# A minibinder at the surface of an Rrf2 family regulator

An arginine, set among glycines in a short loop, marked one end of the binding site on the target, an Rrf2 family transcriptional regulator from Paenibacillaceae. The site continued along a strand to a helix bearing further arginines, a glutamine and a leucine. The binder was a helical protein of 63 residues.

Target sequence: MSVADKGIDFGPPHFKIALHALARLARNNSITSSAVIAGQVDSHATFLRRVLQALTLAGIVESRGGREGGYLLKKSASLLTLGEIYEAVHPGRRSCCGGEAFKAPSSECGEASVLLDQELERILHEAESNTIQFLNQFTLDQVMCRIPFFKERA

Starting binder: GLSDEEWEAWKRDRRELMDEYAPELGPEFQVFRDAYEAAGDDEEANDRLWQEFNAAVLAAQNQ

A model of the two together, with the target as the first chain:
Amino acid sequence: MSVADKGIDFGPPHFKIALHALARLARNNSITSSAVIAGQVDSHATFLRRVLQALTLAGIVESRGGREGGYLLKKSASLLTLGEIYEAVHPGRRSCCGGEAFKAPSSECGEASVLLDQELERILHEAESNTIQFLNQFTLDQVMCRIPFFKERA
Amino acid sequence: GLSDEEWEAWKRDRRELMDEYAPELGPEFQVFRDAYEAAGDDEEANDRLWQEFNAAVLAAQNQ
């Protein structure tokens, strides 16, 4: 996993890969194949494929088939927040409150463990919501404008 | 455009991605798999297939 080979850990690998891919797509302002993107972000094809699909389903990128196909940024970088990108690659974070019912434990220790897991999931969901709210203050364009290589396009 | 090698790699990548969504699509999955095999190198058919596939996945996820 070469993108995550680290100096600084920017969070989950999918979010970091999404940011790099989207910044490249916004800069290119033209349809770009997954092979070209993979080379630019130095990522395994499996991670990139899943990230690009999640971004397509979220309406952030457009996927086109055929030999001239690839990906194109569908939403303007000035309207796309980091929170939206984060949510696109981490869907379903609410499952702790709406998930399958836990099986009843056979002991008080097992019951306490289930309740502890539930409380932890509640706290983590709240922390993630706060993280998304914070990330929504930044657009992709704002981030790109701080970096000369990315500032020149679009 | 893509070279012949890049095009074949792209098709394999899309097939593998489609297979990953089989549990979410249930019976509809086979419709898309059959359409993938029928489309072959037909670029319009591939584009239409992938737009319909993405719509079906989104609908299944919104249940």

All complexes described here were modeled, and all binding outcomes were predicted from those models rather than measured.

In the starting complex, the binder's N-terminus, first helix and third helix surrounded the target loop at Arg67. Its first helix also met target Arg49 and Arg50, and both helices reached target Gln53 and Leu57. Every mutation was made in the binder. Each design was built on and compared with the parent, the best design up to that point, and replaced it only if it ranked higher.

## 1. p.Glu43Asp and p.Trp50Gln

The variant with p.Glu43Asp and p.Trp50Gln was predicted to bind more avidly than the starting binder, and it became the parent. In the third helix, Trp50 had made no lasting contact, whereas Gln50 hydrogen-bonded to target Ser63 and lay against target Gly65. Neighboring Gln51 gained a bond to the Ser63 backbone. The shorter Asp43 still bonded to the backbone of target Arg67 but gave up the salt bridge. The new polar contacts plausibly outweighed that loss, although neither mutation was tested alone.

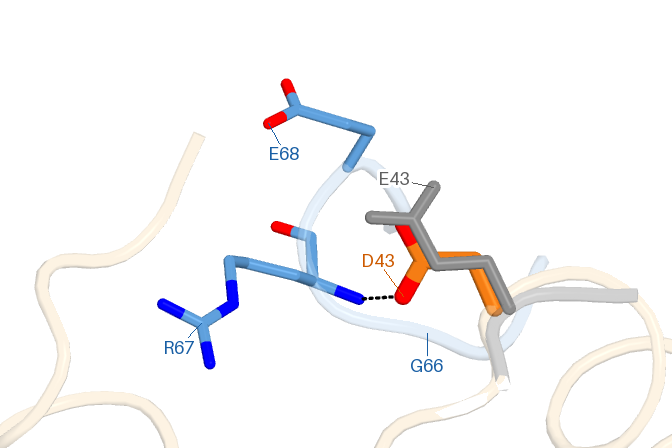
The p.Glu43Asp site beside target Gly66, Arg67 and Glu68, with the old side chain in gray, the new one in orange and target residues in blue. In every panel, a dashed line is a polar contact in that particular model; the discussion ignores those that don't recur across predictions.

## 2. p.Leu58Asp

For p.Leu58Asp, the model indicated greatly impaired binding. Leu58, late in the third helix, had rested against target Leu57. Aspartate instead formed a salt bridge with target Lys74, the binder shifted, and its Tyr21 lost contact with target Gln53. An ion pair was apparently a poor exchange for a hydrophobic contact.

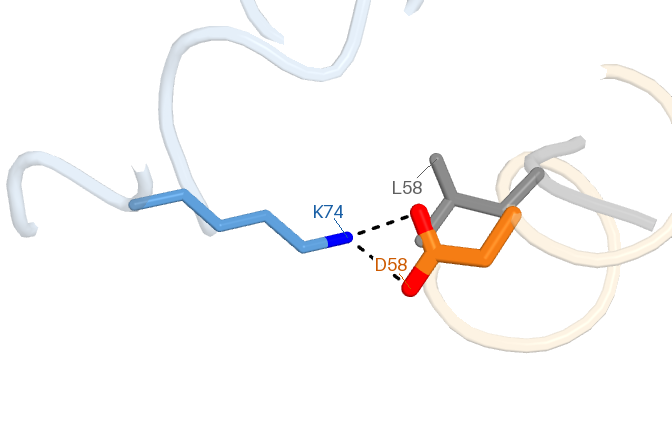
The p.Leu58Asp site with target Lys74, the old binder laid onto the new pose.

## 3. p.Arg14Asn

With p.Arg14Asn, predicted binding was tighter, and this design became the parent. Arg14, in the first helix, had found no stable partner. Asparagine hydrogen-bonded to target Arg49, while binder Asp13 gained a salt bridge with target Arg50. Replacing a positive charge with a neutral hydrogen-bond acceptor probably suited this arginine-rich surface.

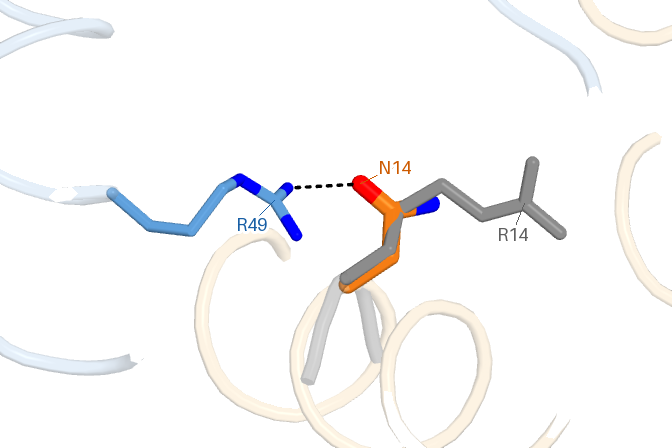
The p.Arg14Asn site with target Arg49.

## 4. p.Asn14Glu and p.Gln50Thr

The variant with p.Asn14Glu and p.Gln50Thr looked, in the model, like a worse binder than the parent. Glu14 turned the hydrogen bond to target Arg49 into a salt bridge, but binder Asp13 lost its bridge to target Arg50. Thr50 touched target Ser63 in place of Gly65, and binder Gln51 lost its bond to the Ser63 backbone. Either mutation could have been responsible.

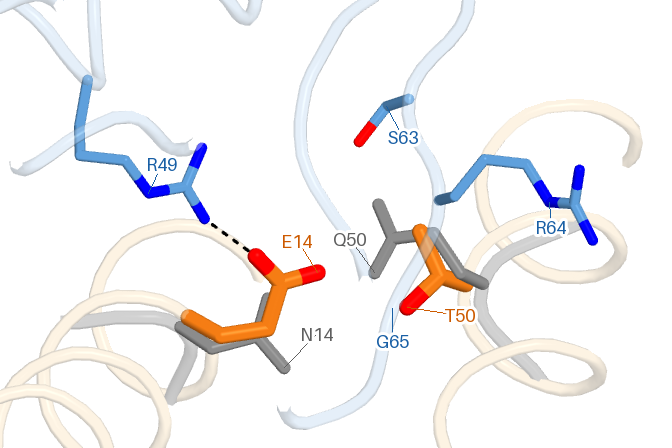
The p.Asn14Glu and p.Gln50Thr sites with target Arg49, Ser63, Arg64 and Gly65, the old binder laid onto the new pose.

## 5. p.Leu2Val and p.Glu16Arg

Together, p.Leu2Val and p.Glu16Arg severely hurt predicted binding. Leu2, in the N-terminal loop, had shared a backbone-to-backbone hydrogen bond with target Arg67; valine merely leaned on that residue. In the first helix, Glu16 had grazed target Arg50, and Arg16 only brushed target Thr46. The binder moved, and its Tyr21 and Asn54 left target Leu57. The lost bond and the added positive charge were both plausible causes.

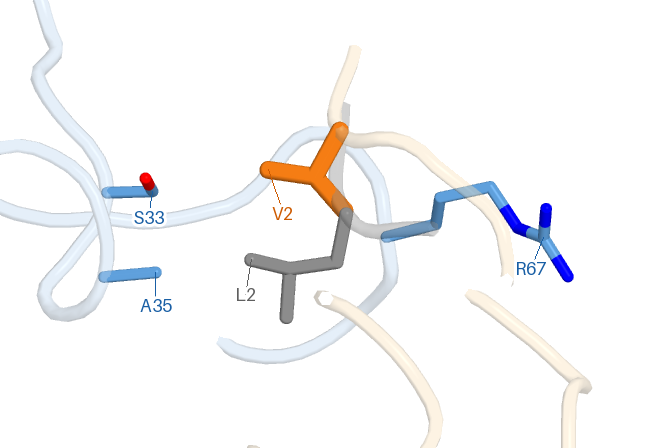
The p.Leu2Val site with target Ser33, Ala35 and Arg67.

## 6. p.Phe29Leu and p.Asp43Glu

The complex containing p.Phe29Leu and p.Asp43Glu was computed to be tighter than that of the parent, and this design took its place. Position 29, in the second helix, made no sustained target contact with either side chain. The restored Glu43 lay along target Gly66, Arg67 and Glu68 and bonded to the backbone of the last two, whereas aspartate had bonded only to Arg67. Its longer reach offered a likely explanation, though Leu29 may have contributed indirectly.

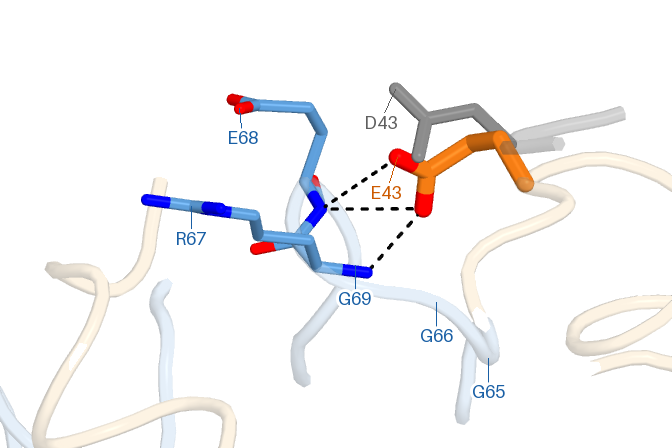
The p.Asp43Glu site with the target loop from Gly65 to Gly69.

## 7. p.Leu58Pro

The p.Leu58Pro variant was expected to bind far less avidly than the parent. It could not be placed reliably, so its contacts were unknown. Like aspartate before it, proline removed the leucine that met target Leu57. Lacking an amide hydrogen, it may also have disrupted the third helix.

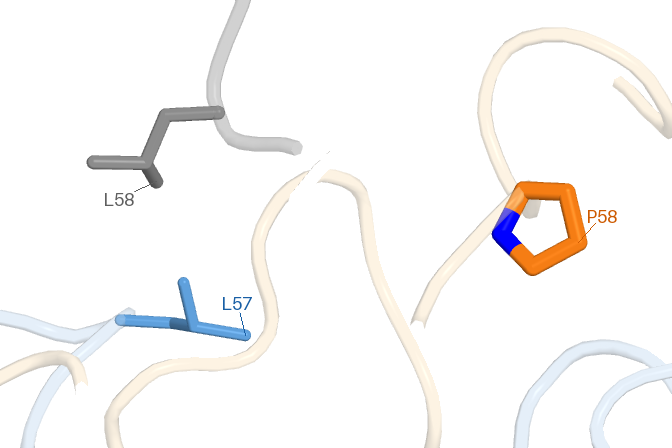
The p.Leu58Pro site with target Leu57, the variant laid onto the earlier design's pose.

## 8. p.Leu2Ile

Modeling of p.Leu2Ile showed sharply impaired binding. Isoleucine lost the backbone hydrogen bond to target Arg67 and scarcely reached that residue. Farther away, binder Trp10 lost a bond to target Arg49, and Asp13 its bridge to target Arg50. Isoleucine and valine both branch at the β-carbon, which may have disfavored the backbone arrangement that leucine allowed.

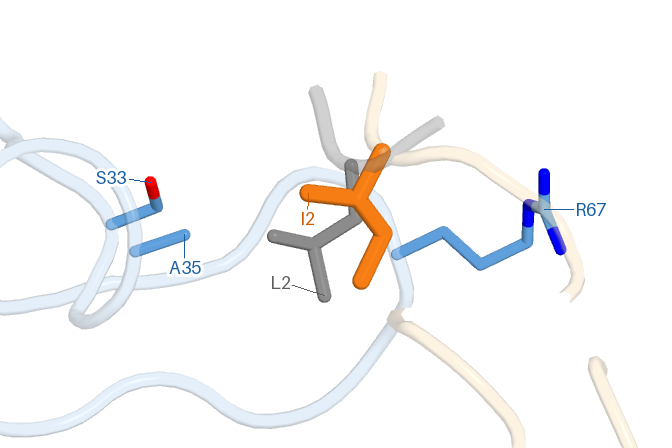
The p.Leu2Ile site with target Ser33, Ala35 and Arg67.

## 9. p.Asp19Ile

As for p.Asp19Ile, predicted binding was much looser, and no dependable arrangement of the complex emerged. Asp19, in the first helix, had made no persistent contact with the target, so the contacts did not explain the result.

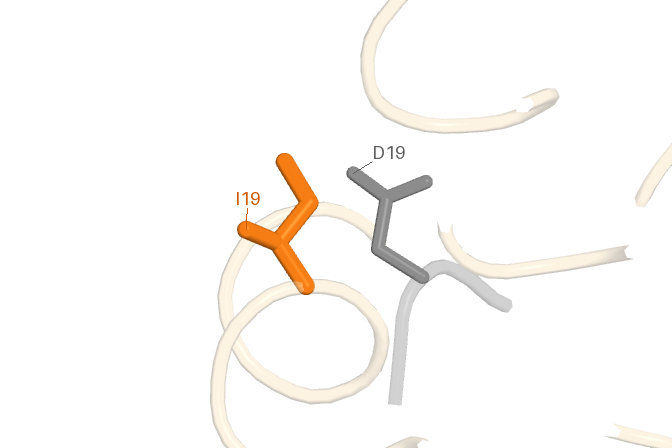
The p.Asp19Ile site, with no target residue close enough to be drawn.

## 10. p.Leu17Ala and p.Glu43Ile

The variant with p.Leu17Ala and p.Glu43Ile appeared in prediction to be a far worse binder, and its position was uncertain. In the parent, Leu17 of the first helix had nestled against target Arg49, Arg50 and Gln53. Alanine was probably too small to fill that space, and isoleucine lacked the carboxylate with which Glu43 could bond to the target loop. The two effects could not be separated.

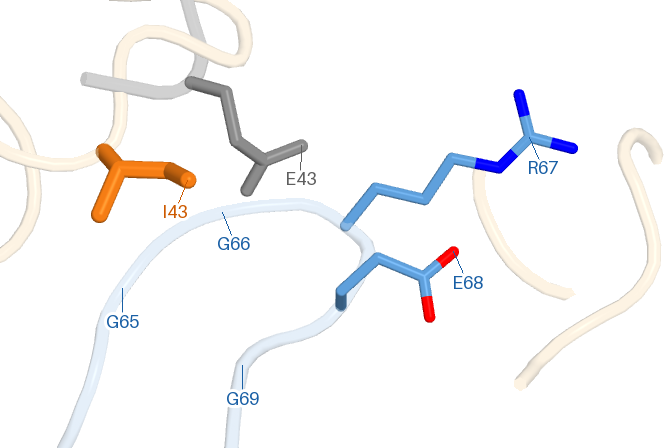
The p.Glu43Ile site with the target loop from Gly65 to Gly69.

## 11. p.Asn46Tyr and p.Asn54Met

Combining p.Asn46Tyr and p.Asn54Met in the third helix did great harm to predicted binding and left the complex poorly defined. Asn46 had only skimmed target Gly65 and Gly66, where a tyrosine ring may have been too bulky. Asn54 had hydrogen-bonded to target Gln53 and Ser63 while touching Leu57, and methionine had no amide group to sustain those bonds.

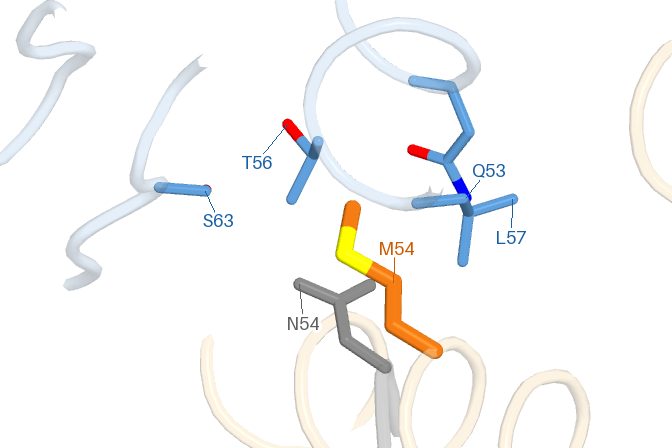
The p.Asn54Met site with target Gln53, Thr56, Leu57 and Ser63.

## 12. p.Gly1Tyr

The p.Gly1Tyr complex was predicted to be far weaker than that of the parent, with no trustworthy placement. Gly1 had hydrogen-bonded through its backbone to target Glu68. A large ring at the terminus may have obstructed this close approach.

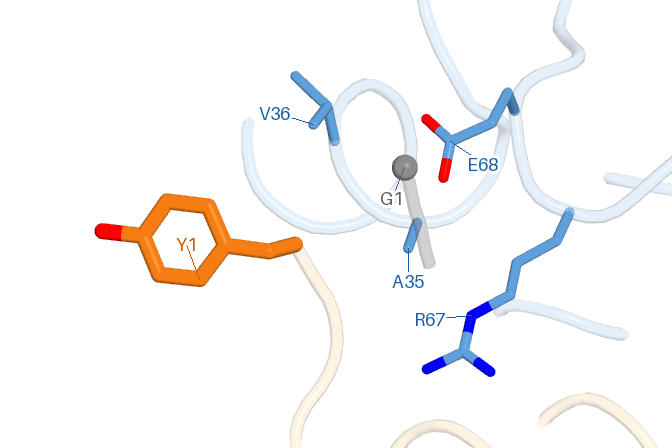
The p.Gly1Tyr site with target Ala35, Val36, Arg67 and Glu68, the variant laid onto the earlier design's pose.

## 13. p.Leu17Gln and p.Glu43Tyr

The variant with p.Leu17Gln and p.Glu43Tyr was predicted to bind much less avidly, and its orientation remained unresolved. Glutamine put a polar group where leucine had met the hydrocarbon stems of target Arg49 and Arg50. Tyrosine put a ring where glutamate had bonded to the target loop. As in design 10, either loss might have sufficed.

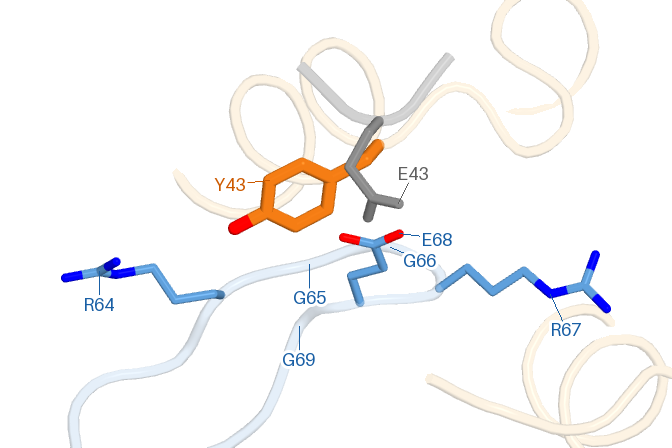
The p.Glu43Tyr site with target residues Arg64 to Gly69.

## 14. p.Asp19Val

The computed result for p.Asp19Val was strongly impaired binding. Like aspartate, valine stayed clear of the target, and a new contact between binder Asn46 and target Gly66 did not account for the decline. Both valine and isoleucine removed a negative charge and put a β-branched residue in a helix, so the effect may have been indirect.

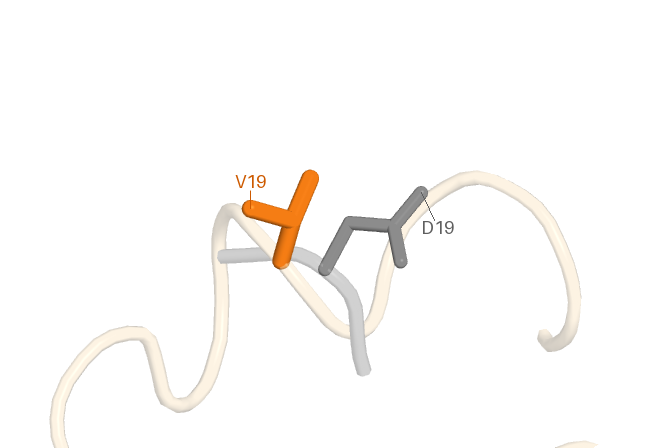
The p.Asp19Val site, with no target residue near enough to be drawn.

## 15. p.Asn14Ser and p.Asn54Leu

With p.Asn14Ser and p.Asn54Leu, predicted binding was far looser, and the model settled on no credible complex. Serine may have been too short to reproduce the contact of Asn14 with target Arg49. Leucine, though close to asparagine in size, could no more replace the hydrogen bonds to target Gln53 and Ser63 than methionine could. Neither mutation was isolated.

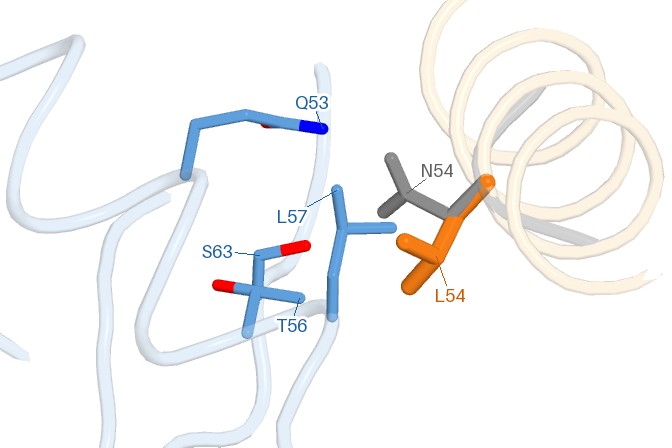
The p.Asn54Leu site with target Gln53, Thr56, Leu57 and Ser63, the variant laid onto the earlier design's pose.

## 16. p.Ser3Asp and p.Trp7Tyr

The variant with p.Ser3Asp and p.Trp7Tyr emerged from modeling as a worse binder than the parent. In the N-terminal loop, Ser3 had hardly touched target Arg67, whereas Asp3 bonded to it through the backbone. In the first helix, Tyr7 lay on target Gly66 and Arg67, as tryptophan had. The contacts gave no clear reason for the decline, though the smaller ring may have covered the loop less well.

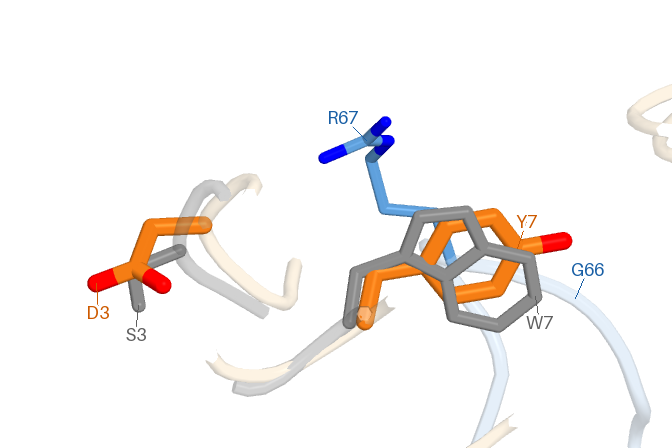
The p.Ser3Asp and p.Trp7Tyr sites with target Gly66 and Arg67.

## 17. p.Glu6Thr and p.Glu20Leu

Introducing p.Glu6Thr and p.Glu20Leu greatly reduced predicted binding and left the binder's placement in doubt. Both removed negative charge from the first helix. Glu6 had only glanced off target Ala35, but Glu20 had formed a salt bridge with target Arg50, making its loss the likelier, though unproven, cause.

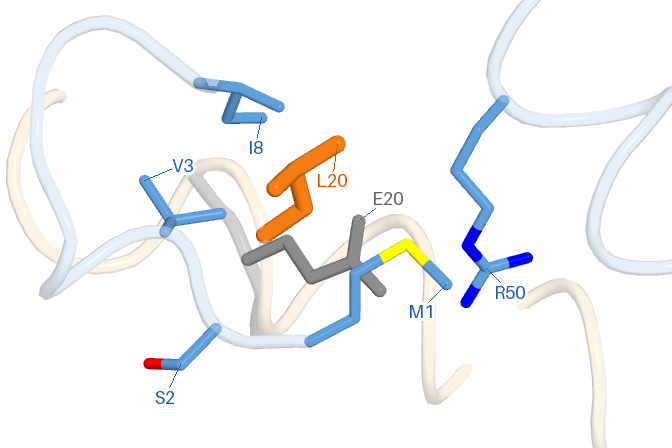
The p.Glu20Leu site with target Arg50, Met1, Ser2, Val3 and Ile8, the variant laid onto the earlier design's pose.

## The best design and the preferences of the target

Design 6 was the best overall, with a confidently modeled interface and far better predicted binding than the starting binder. It carried p.Arg14Asn, p.Phe29Leu and p.Trp50Gln, position 43 having returned to glutamate.

Final binder: GLSDEEWEAWKRDNRELMDEYAPELGPELQVFRDAYEAAGDDEEANDRLQQEFNAAVLAAQNQ

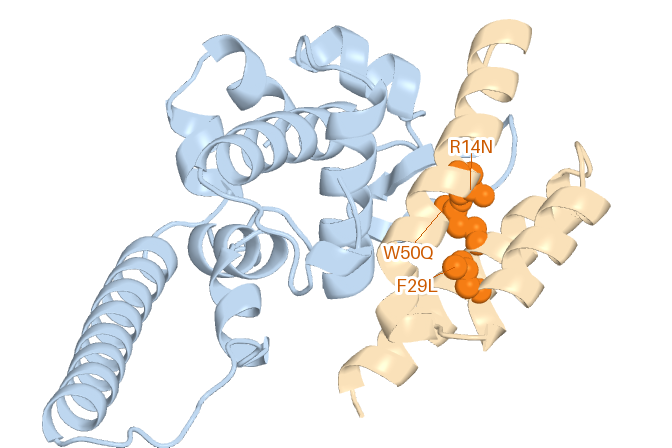
The whole final complex, with the target in pale blue, the binder in pale orange and side chains that differ from the start as orange spheres.

At the target's Arg67 loop, the predictions favored backbone hydrogen bonds from binder Gly1 and Leu2, a salt bridge from Asp4, a broad ring at Trp7, and carboxylates at Glu43 and Asp47 to meet the loop backbone. Opposite target Arg49 and Arg50, they favored acidic Asp13 and Glu20, neutral Asn14, and the hydrophobic bulk of Trp10 and Leu17. Target Ser63 was suited by the amides of binder Gln50, Gln51 and Asn54, the last also reaching target Gln53. Target Leu57 called for nonpolar cover from binder Tyr21, Val57 and Leu58. Several of these preferences rested on paired mutations or on modeled contacts alone.

The predictions disfavored bulk at binder position 1, β-branching at 2 and 19, and aspartate or proline at 58. With less certainty, they also disfavored positive charge facing the target's arginines and hydrophobic replacements at binder positions 20, 43 and 54. A new salt bridge did not by itself improve a design; the favored designs added hydrogen bonds while keeping the hydrophobic contacts with target Leu57.